Side-chain requirements for a minibinder against a halobacterial UspA domain

An exposed strand beside a helix poses a mixed chemical problem for a binder, which must pair with backbone groups, cover hydrophobic side chains and accommodate the charges among them. The site considered here has this character and belongs to a UspA domain-containing protein from Halobacteria. All structures and outcomes below come from a structural model and, however plausible, remain predictions untested by experiment.

The target has the sequence: MHILLGVGGSQLSYHALDETIARAQETDDDLTIAIFDNEEADTDAEAVRERVESTLSETNFEASIRTIGGESPGSELVDIAESEGFDRIVLGGGERSTLGKIQLGSVVEFVLLNAQTPVTLIR

The starting minibinder, of 82 residues, has the sequence: QRRQKIYLGGLVIPFYDKEDSLEEVVEALEAGDVEEAADLVELEPADPGVEMSREELIELFREDFELFKSIMERRLAKARAQ

In silico complex, binder last:
């Protein structure tokens, strides 16, 4: 499979990165990592890229990395997955608030609502 | 129309992205009827080589029930707004 993993810099996105690399090592799937600036995360795309590159180095795993620079990262993820023929979109998300409500985040919500490509949500 | 799929919590959760189908599933989810919702969506293990009993599938589904419910409620709202 060819997997499109979105990483926006939340702890769940880094958790999803770790799990997706581990899975791809077992399945011999191709991985493309799409880094985006998530308004809801307390970080920027350069910091996210550095963390992703460190993780790939530590796991000795090779993946394509690209940065999504548009104002609508969810829309870009959906469009990339469809136009470039990805088999799966992977995102981390779905944490509970202190009131027990599930918070998806705007990018994750957009992808879950609009993608024609199957979506894996890691929490 | 092909079914949409969400991979969550070790499960594949297929569903039809149409208002009447979403309404049926959401009604079961809102009622807290885990077994009815599981039967409507035809749960499968995410690993294709794994076999699981209905009871095992339902137990996994309980762990992410509220998340799946939230996703389906939002899709239904979108479908109704069109």

The binder's first strand pairs with the target through backbone hydrogen bonds, from its Lys5 and Tyr7 to the target's Val119 and Leu121. Its third helix lies across the neighbouring surface, reaching from the target's Arg123 over Leu112 and Leu113 to Asn114. Each design introduces one mutation into the parent sequence, meaning the best sequence so far, and is compared with it. A mutation is carried forward only when it improves the prediction.

With glutamate in place of Gln4, in the binder's first strand, predicted affinity decreases. The glutamine forms a hydrogen bond with the target's Gln116, whereas glutamate only grazes that residue and Ala115. A carboxylate cannot donate a hydrogen bond as an amide can, which may explain the difference. The binder's Tyr7 also loses its hydrogen bond to the target's Arg88.

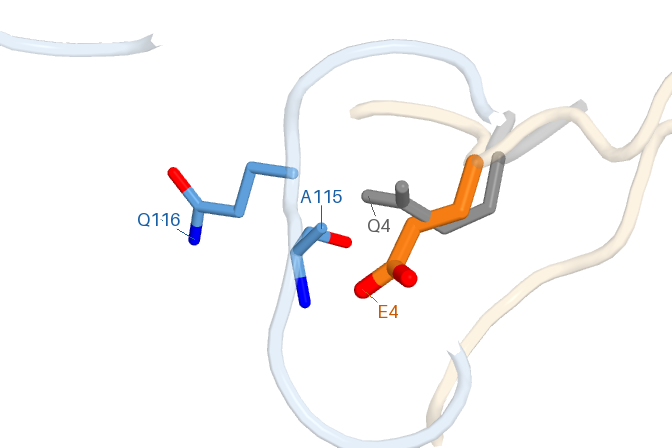
Glutamate (orange) in place of Gln4 (gray), with the target's Ala115 and Gln116 (blue). These views use one predicted model apiece and draw its polar contacts as dashes; a bond that most other predictions lack is treated as absent in the text.

Leucine in place of Lys5 leaves predicted binding about where it was. The backbone hydrogen bond to the target's Val119 persists, and leucine adds contact with Pro118. Losses along the binder's helix may offset this gain, since Leu67 parts from the target's Leu121 and Lys78 no longer bonds to the backbone of the target's Leu113.

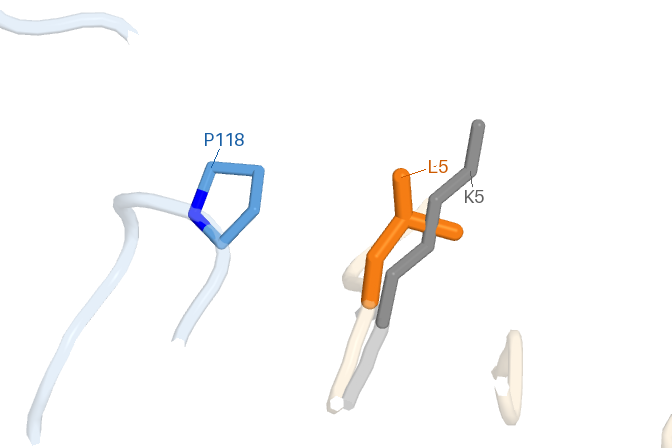
Leucine in place of Lys5, beside the target's Pro118.

Methionine in place of Arg75, in the third helix, is predicted to improve binding. Both side chains rest against the target's Leu113, but methionine gives up a hydrogen bond to the backbone of Leu112, and the bond from the binder's Tyr7 to the target's Arg88 also disappears. Plausibly an uncharged side chain suits these leucines better, because partly burying a charge is costly. Met75 enters the parent sequence.

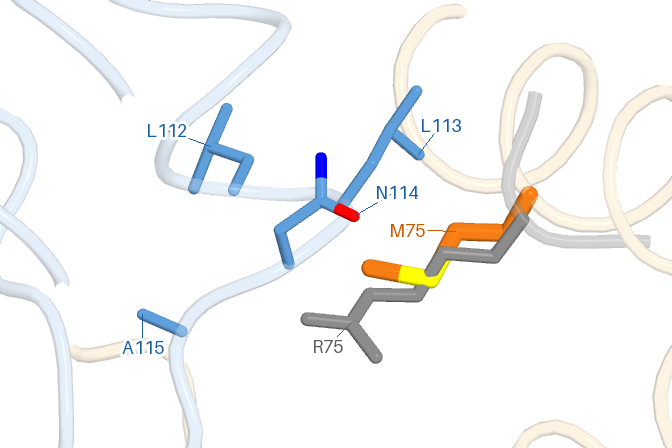
Methionine in place of Arg75, with the target's Leu112, Leu113, Asn114 and Ala115.

The design with phenylalanine in place of Ile6 comes out behind in the prediction. Isoleucine projects from the strand onto the target's Leu112, while the larger ring makes only glancing contact with Leu112 and Val119. Its flat, rigid shape may fit this space poorly.

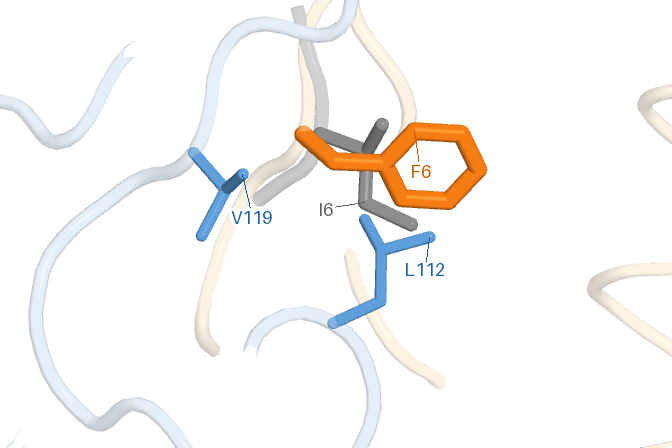
Phenylalanine in place of Ile6, near the target's Leu112 and Val119.

For arginine in place of Tyr7, the predicted effect is strongly negative. Tyrosine covers the target's Arg88, Pro118, Val119 and Thr120 while its backbone pairs with the target strand. The mutant cannot be placed reliably on the target, so its contacts are unknown, although repulsion from Arg88 is a reasonable suspicion.

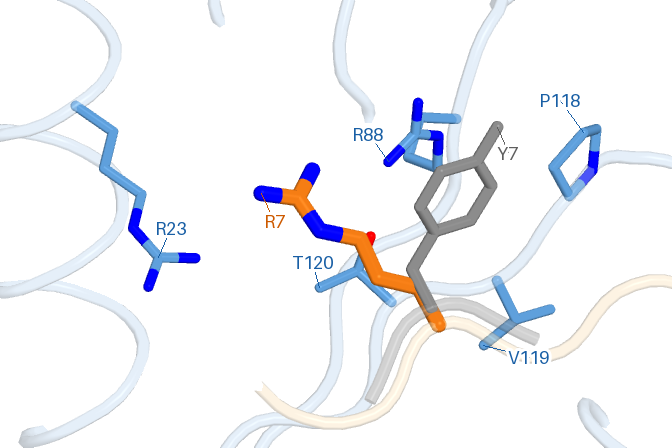
Arginine in place of Tyr7, overlaid on the parent's pose, with the target's Arg23, Arg88, Pro118, Val119 and Thr120.

Leucine in place of Lys78, late in the third helix, is predicted to impair binding. Lysine donates hydrogen bonds to the target's Asn114 and the backbone of Leu113. Leucine leans against the target's Glu109 and Leu113 but can supply neither bond, and the binder's Ile71 loses contact with the target's Leu112. The new packing apparently fails to repay these losses.

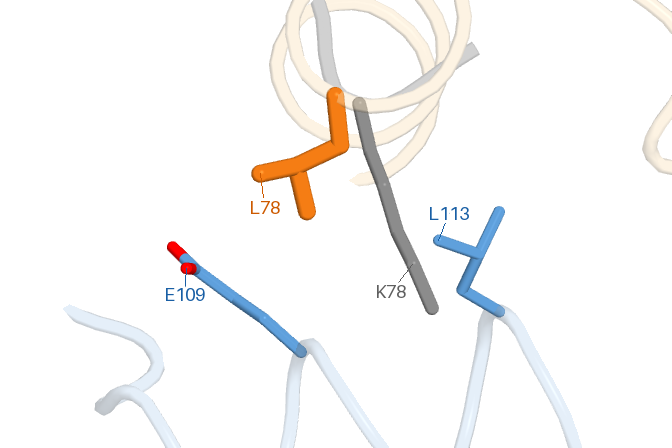
Leucine in place of Lys78, with the parent overlaid on the new pose and the target's Glu109 and Leu113 shown.

With valine in place of Ile71, the design is expected to be a weaker binder. Isoleucine reaches from the helix to the target's Leu104 and Leu112, whereas valine, one carbon smaller, scarcely reaches Leu112 and probably leaves the patch underfilled. Elsewhere, the binder's Arg74 gains contact with the target's Leu113, and Tyr7 draws away from the target's Pro118.

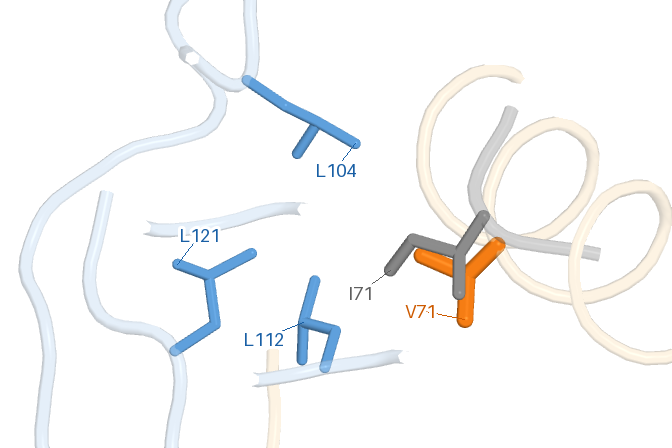
Valine in place of Ile71, with the target's Leu104, Leu112 and Leu121.

Glutamate in place of Arg74 lowers predicted affinity. The arginine lies along the target's Leu104 and Glu109 and forms a salt bridge with the latter. Glutamate touches the target's Leu113, which the binder's Met75 now fails to cover, and brings its negative charge close to Glu109. Exchanging attraction for repulsion is a likely cause of the decline.

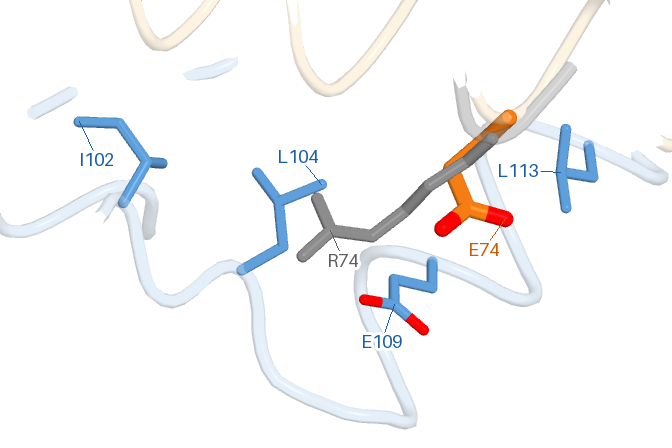
Glutamate in place of Arg74, with the target's Ile102, Leu104, Glu109 and Leu113.

Arginine in place of Lys78 has a negative predicted effect. It retains the charge and the hydrogen bonds to the target's Asn114 and Leu113 backbone, and even adds packing against Leu113. The contacts do not explain this result.

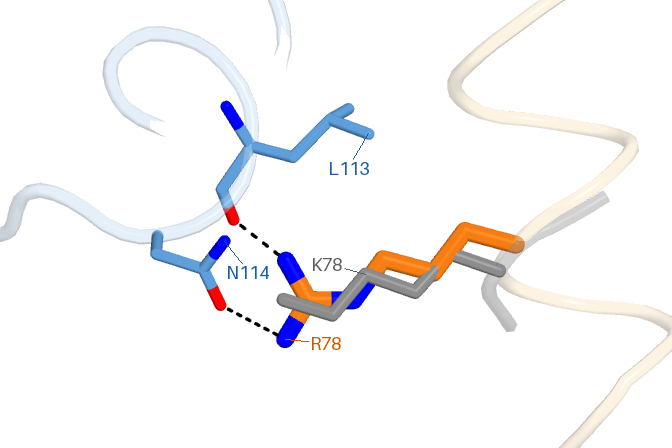
Arginine in place of Lys78, beside the target's Leu113 and Asn114.

With tyrosine in place of Arg74, predicted affinity decreases sharply. The ring settles against the target's Glu109 and Leu113, without the salt bridge or the contact with Leu104. Although the binder's Glu66 now meets the target's Ile102, its Tyr7 and Met75 lose packing against the target's Val119 and Leu113, respectively, and Lys78 loses its bond to the target's Asn114. This wider disturbance may be why tyrosine costs more than charge reversal.

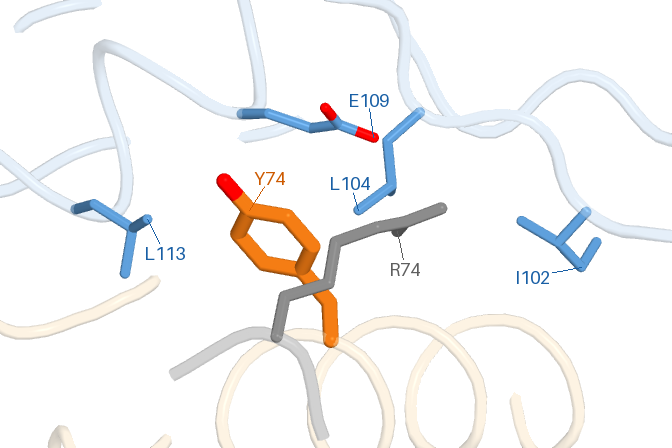
Tyrosine in place of Arg74, with the target's Ile102, Leu104, Glu109 and Leu113.

The design with aspartate in place of Glu66, earlier in the same helix, is expected to be a stronger binder. Glutamate only brushes the target's Arg96 and Ile102, but aspartate sits against both and forms salt bridges with Arg96 and Arg123. The binder's Tyr7 also regains its hydrogen bond to the target's Arg88. As the charge is unchanged, the shorter side chain presumably positions the carboxylate better. Asp66 joins Met75 in the parent sequence.

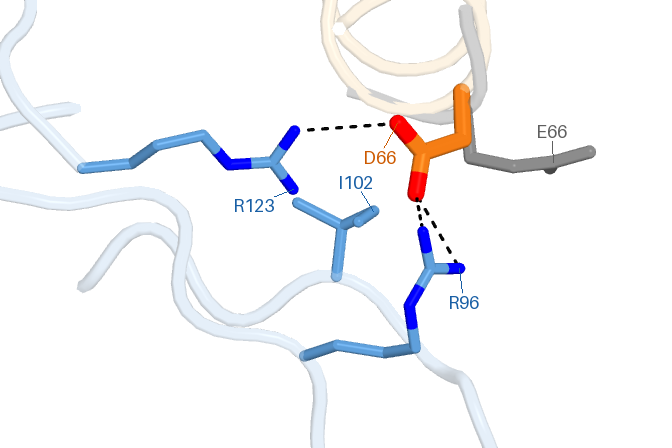
Aspartate in place of Glu66, with the target's Arg96, Ile102 and Arg123.

Methionine in place of Tyr7 comes out about level in the prediction. It preserves the strand pairing and covers the target's Arg88, Pro118, Val119 and Thr120 as tyrosine does, losing only the hydrogen bond to Arg88. Coverage therefore seems to matter more than the hydroxyl or the aromatic ring. The parent sequence keeps tyrosine.

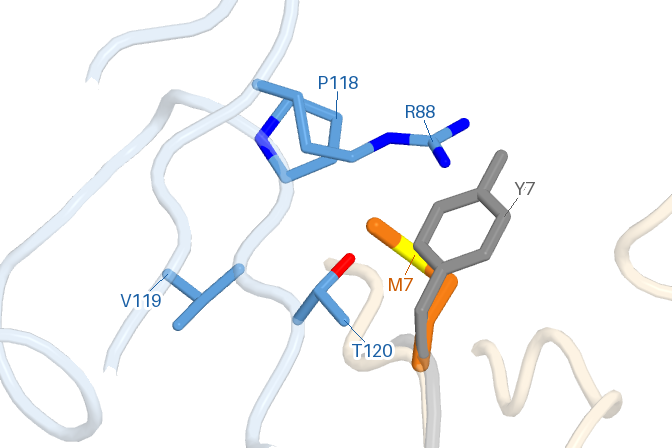
Methionine in place of Tyr7, with the target's Arg88, Pro118, Val119 and Thr120.

For arginine in place of Glu73, the predicted effect is neutral. Although this position belongs to the binding helix, neither side chain keeps any lasting contact with the target, which probably explains why its charge can be reversed.

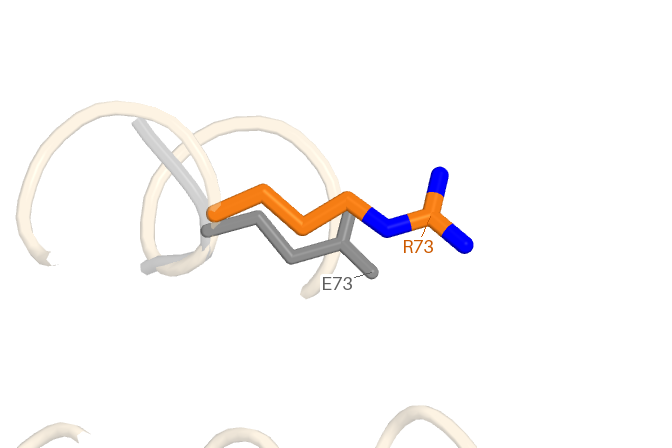
Arginine in place of Glu73, with no target residue near enough to be drawn.

With leucine in place of Ile6, predicted affinity increases. Isoleucine's packing against the target's Leu112 gives way to light contacts with Leu112, Val119 and Leu121, and the binder's Tyr7 loses its hydrogen bond to the target's Arg88. These changes do not account for the gain, though moving the branch point away from the backbone might ease the fit. Leu6 is carried into the parent sequence.

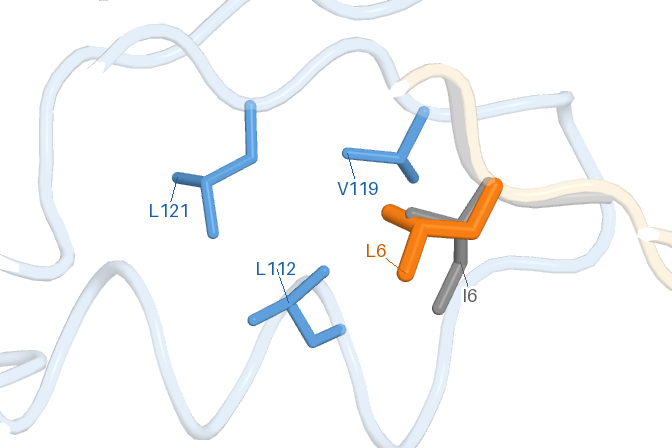
Leucine in place of Ile6, near the target's Leu112, Val119 and Leu121.

Tryptophan in place of Ile71 is predicted to impair binding severely. Isoleucine rests on the target's Leu112, but no dependable arrangement of the complex emerges for the mutant. The indole may simply be too large for the space between helix and target. Together with the valine result, this suggests a narrow tolerance for size.

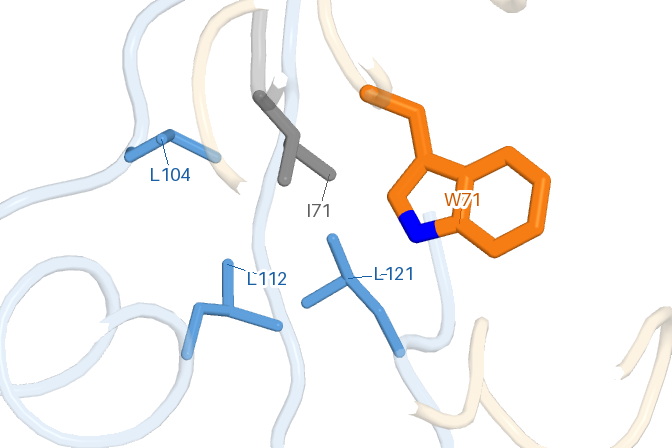
Tryptophan in place of Ile71, overlaid on the parent's pose, with the target's Leu104, Leu112 and Leu121.

Alanine in place of Ser70 makes no appreciable difference to predicted affinity. Either small side chain sits against the target's Ile102, so the hydroxyl appears dispensable. The binder's Ile71 picks up contact with the target's Leu104 without evident benefit, and serine stays.

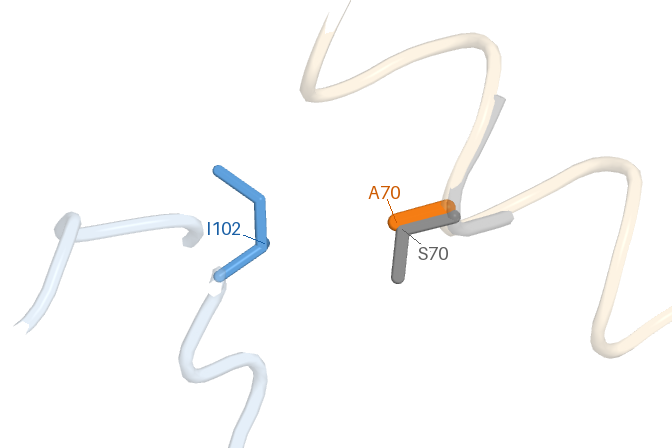
Alanine in place of Ser70, beside the target's Ile102.

The design with lysine in place of Tyr7 comes out far behind in the prediction. The backbone pairing survives, but of the target residues that tyrosine covers, lysine retains only Thr120, and its charge lies close to the target's Arg23 and Arg88. The binder's Leu6 gains packing against the target's Val119, while Leu67 leaves the target's Gly94. Repulsion together with lost coverage would explain why both basic residues fare badly here while methionine is tolerated.

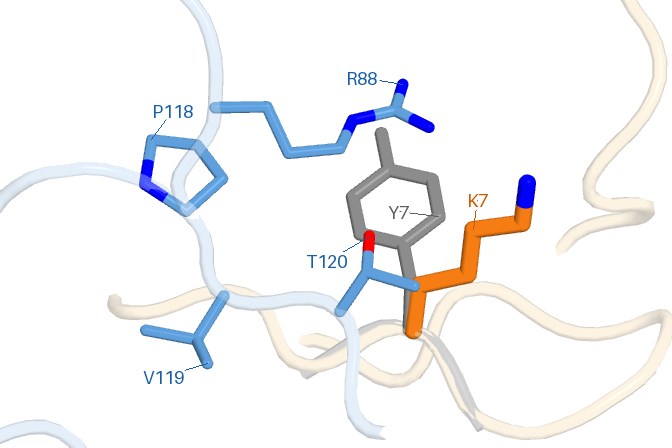
Lysine in place of Tyr7, with the target's Arg88, Pro118, Val119 and Thr120.

The best design overall combines leucine in place of Ile6, aspartate in place of Glu66 and methionine in place of Arg75. It is expected to be a much stronger binder than the starting design, and its interface is modelled with confidence.

Its sequence is: QRRQKLYLGGLVIPFYDKEDSLEEVVEALEAGDVEEAADLVELEPADPGVEMSREELIELFREDFDLFKSIMERMLAKARAQ

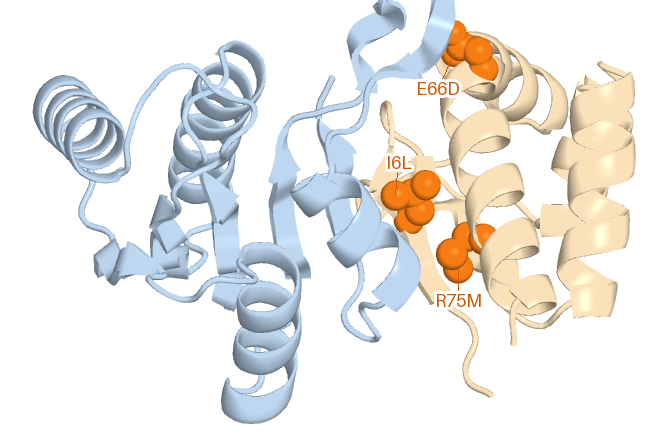
The final complex, with the target in pale blue, the binder in pale orange and the side chains that differ from the start as orange spheres.

Taken together, the predictions favor a binder that pairs a strand with the target's Val119 and Leu121 and lays a helix over the adjacent hydrophobic surface. On the binder's strand, position 7 calls for a large, uncharged side chain such as tyrosine or methionine, and positive charge there, near the target's Arg23 and Arg88, is strongly disfavored. Leucine is preferred to isoleucine or phenylalanine at position 6, and glutamine to glutamate at position 4.

On the binder's helix, the favored nonpolar contacts come from Leu67, Ile71 and Met75, with position 71 faring worse when either shortened or greatly enlarged. Complementary polar groups surround them: Asp66 for the target's Arg96 and Arg123, Arg74 for its Glu109, and Lys78, in preference to arginine or leucine, for its Asn114 and Leu113 backbone. The binder's Asp64 also pairs with the target's Arg123, though it, like Leu67, is untested by mutation. Binder positions 5, 70 and 73 tolerate the substitutions tried. What the predictions most clearly advise against is a basic residue at position 7, a bulky ring at position 71, or giving up the salt bridge at position 74.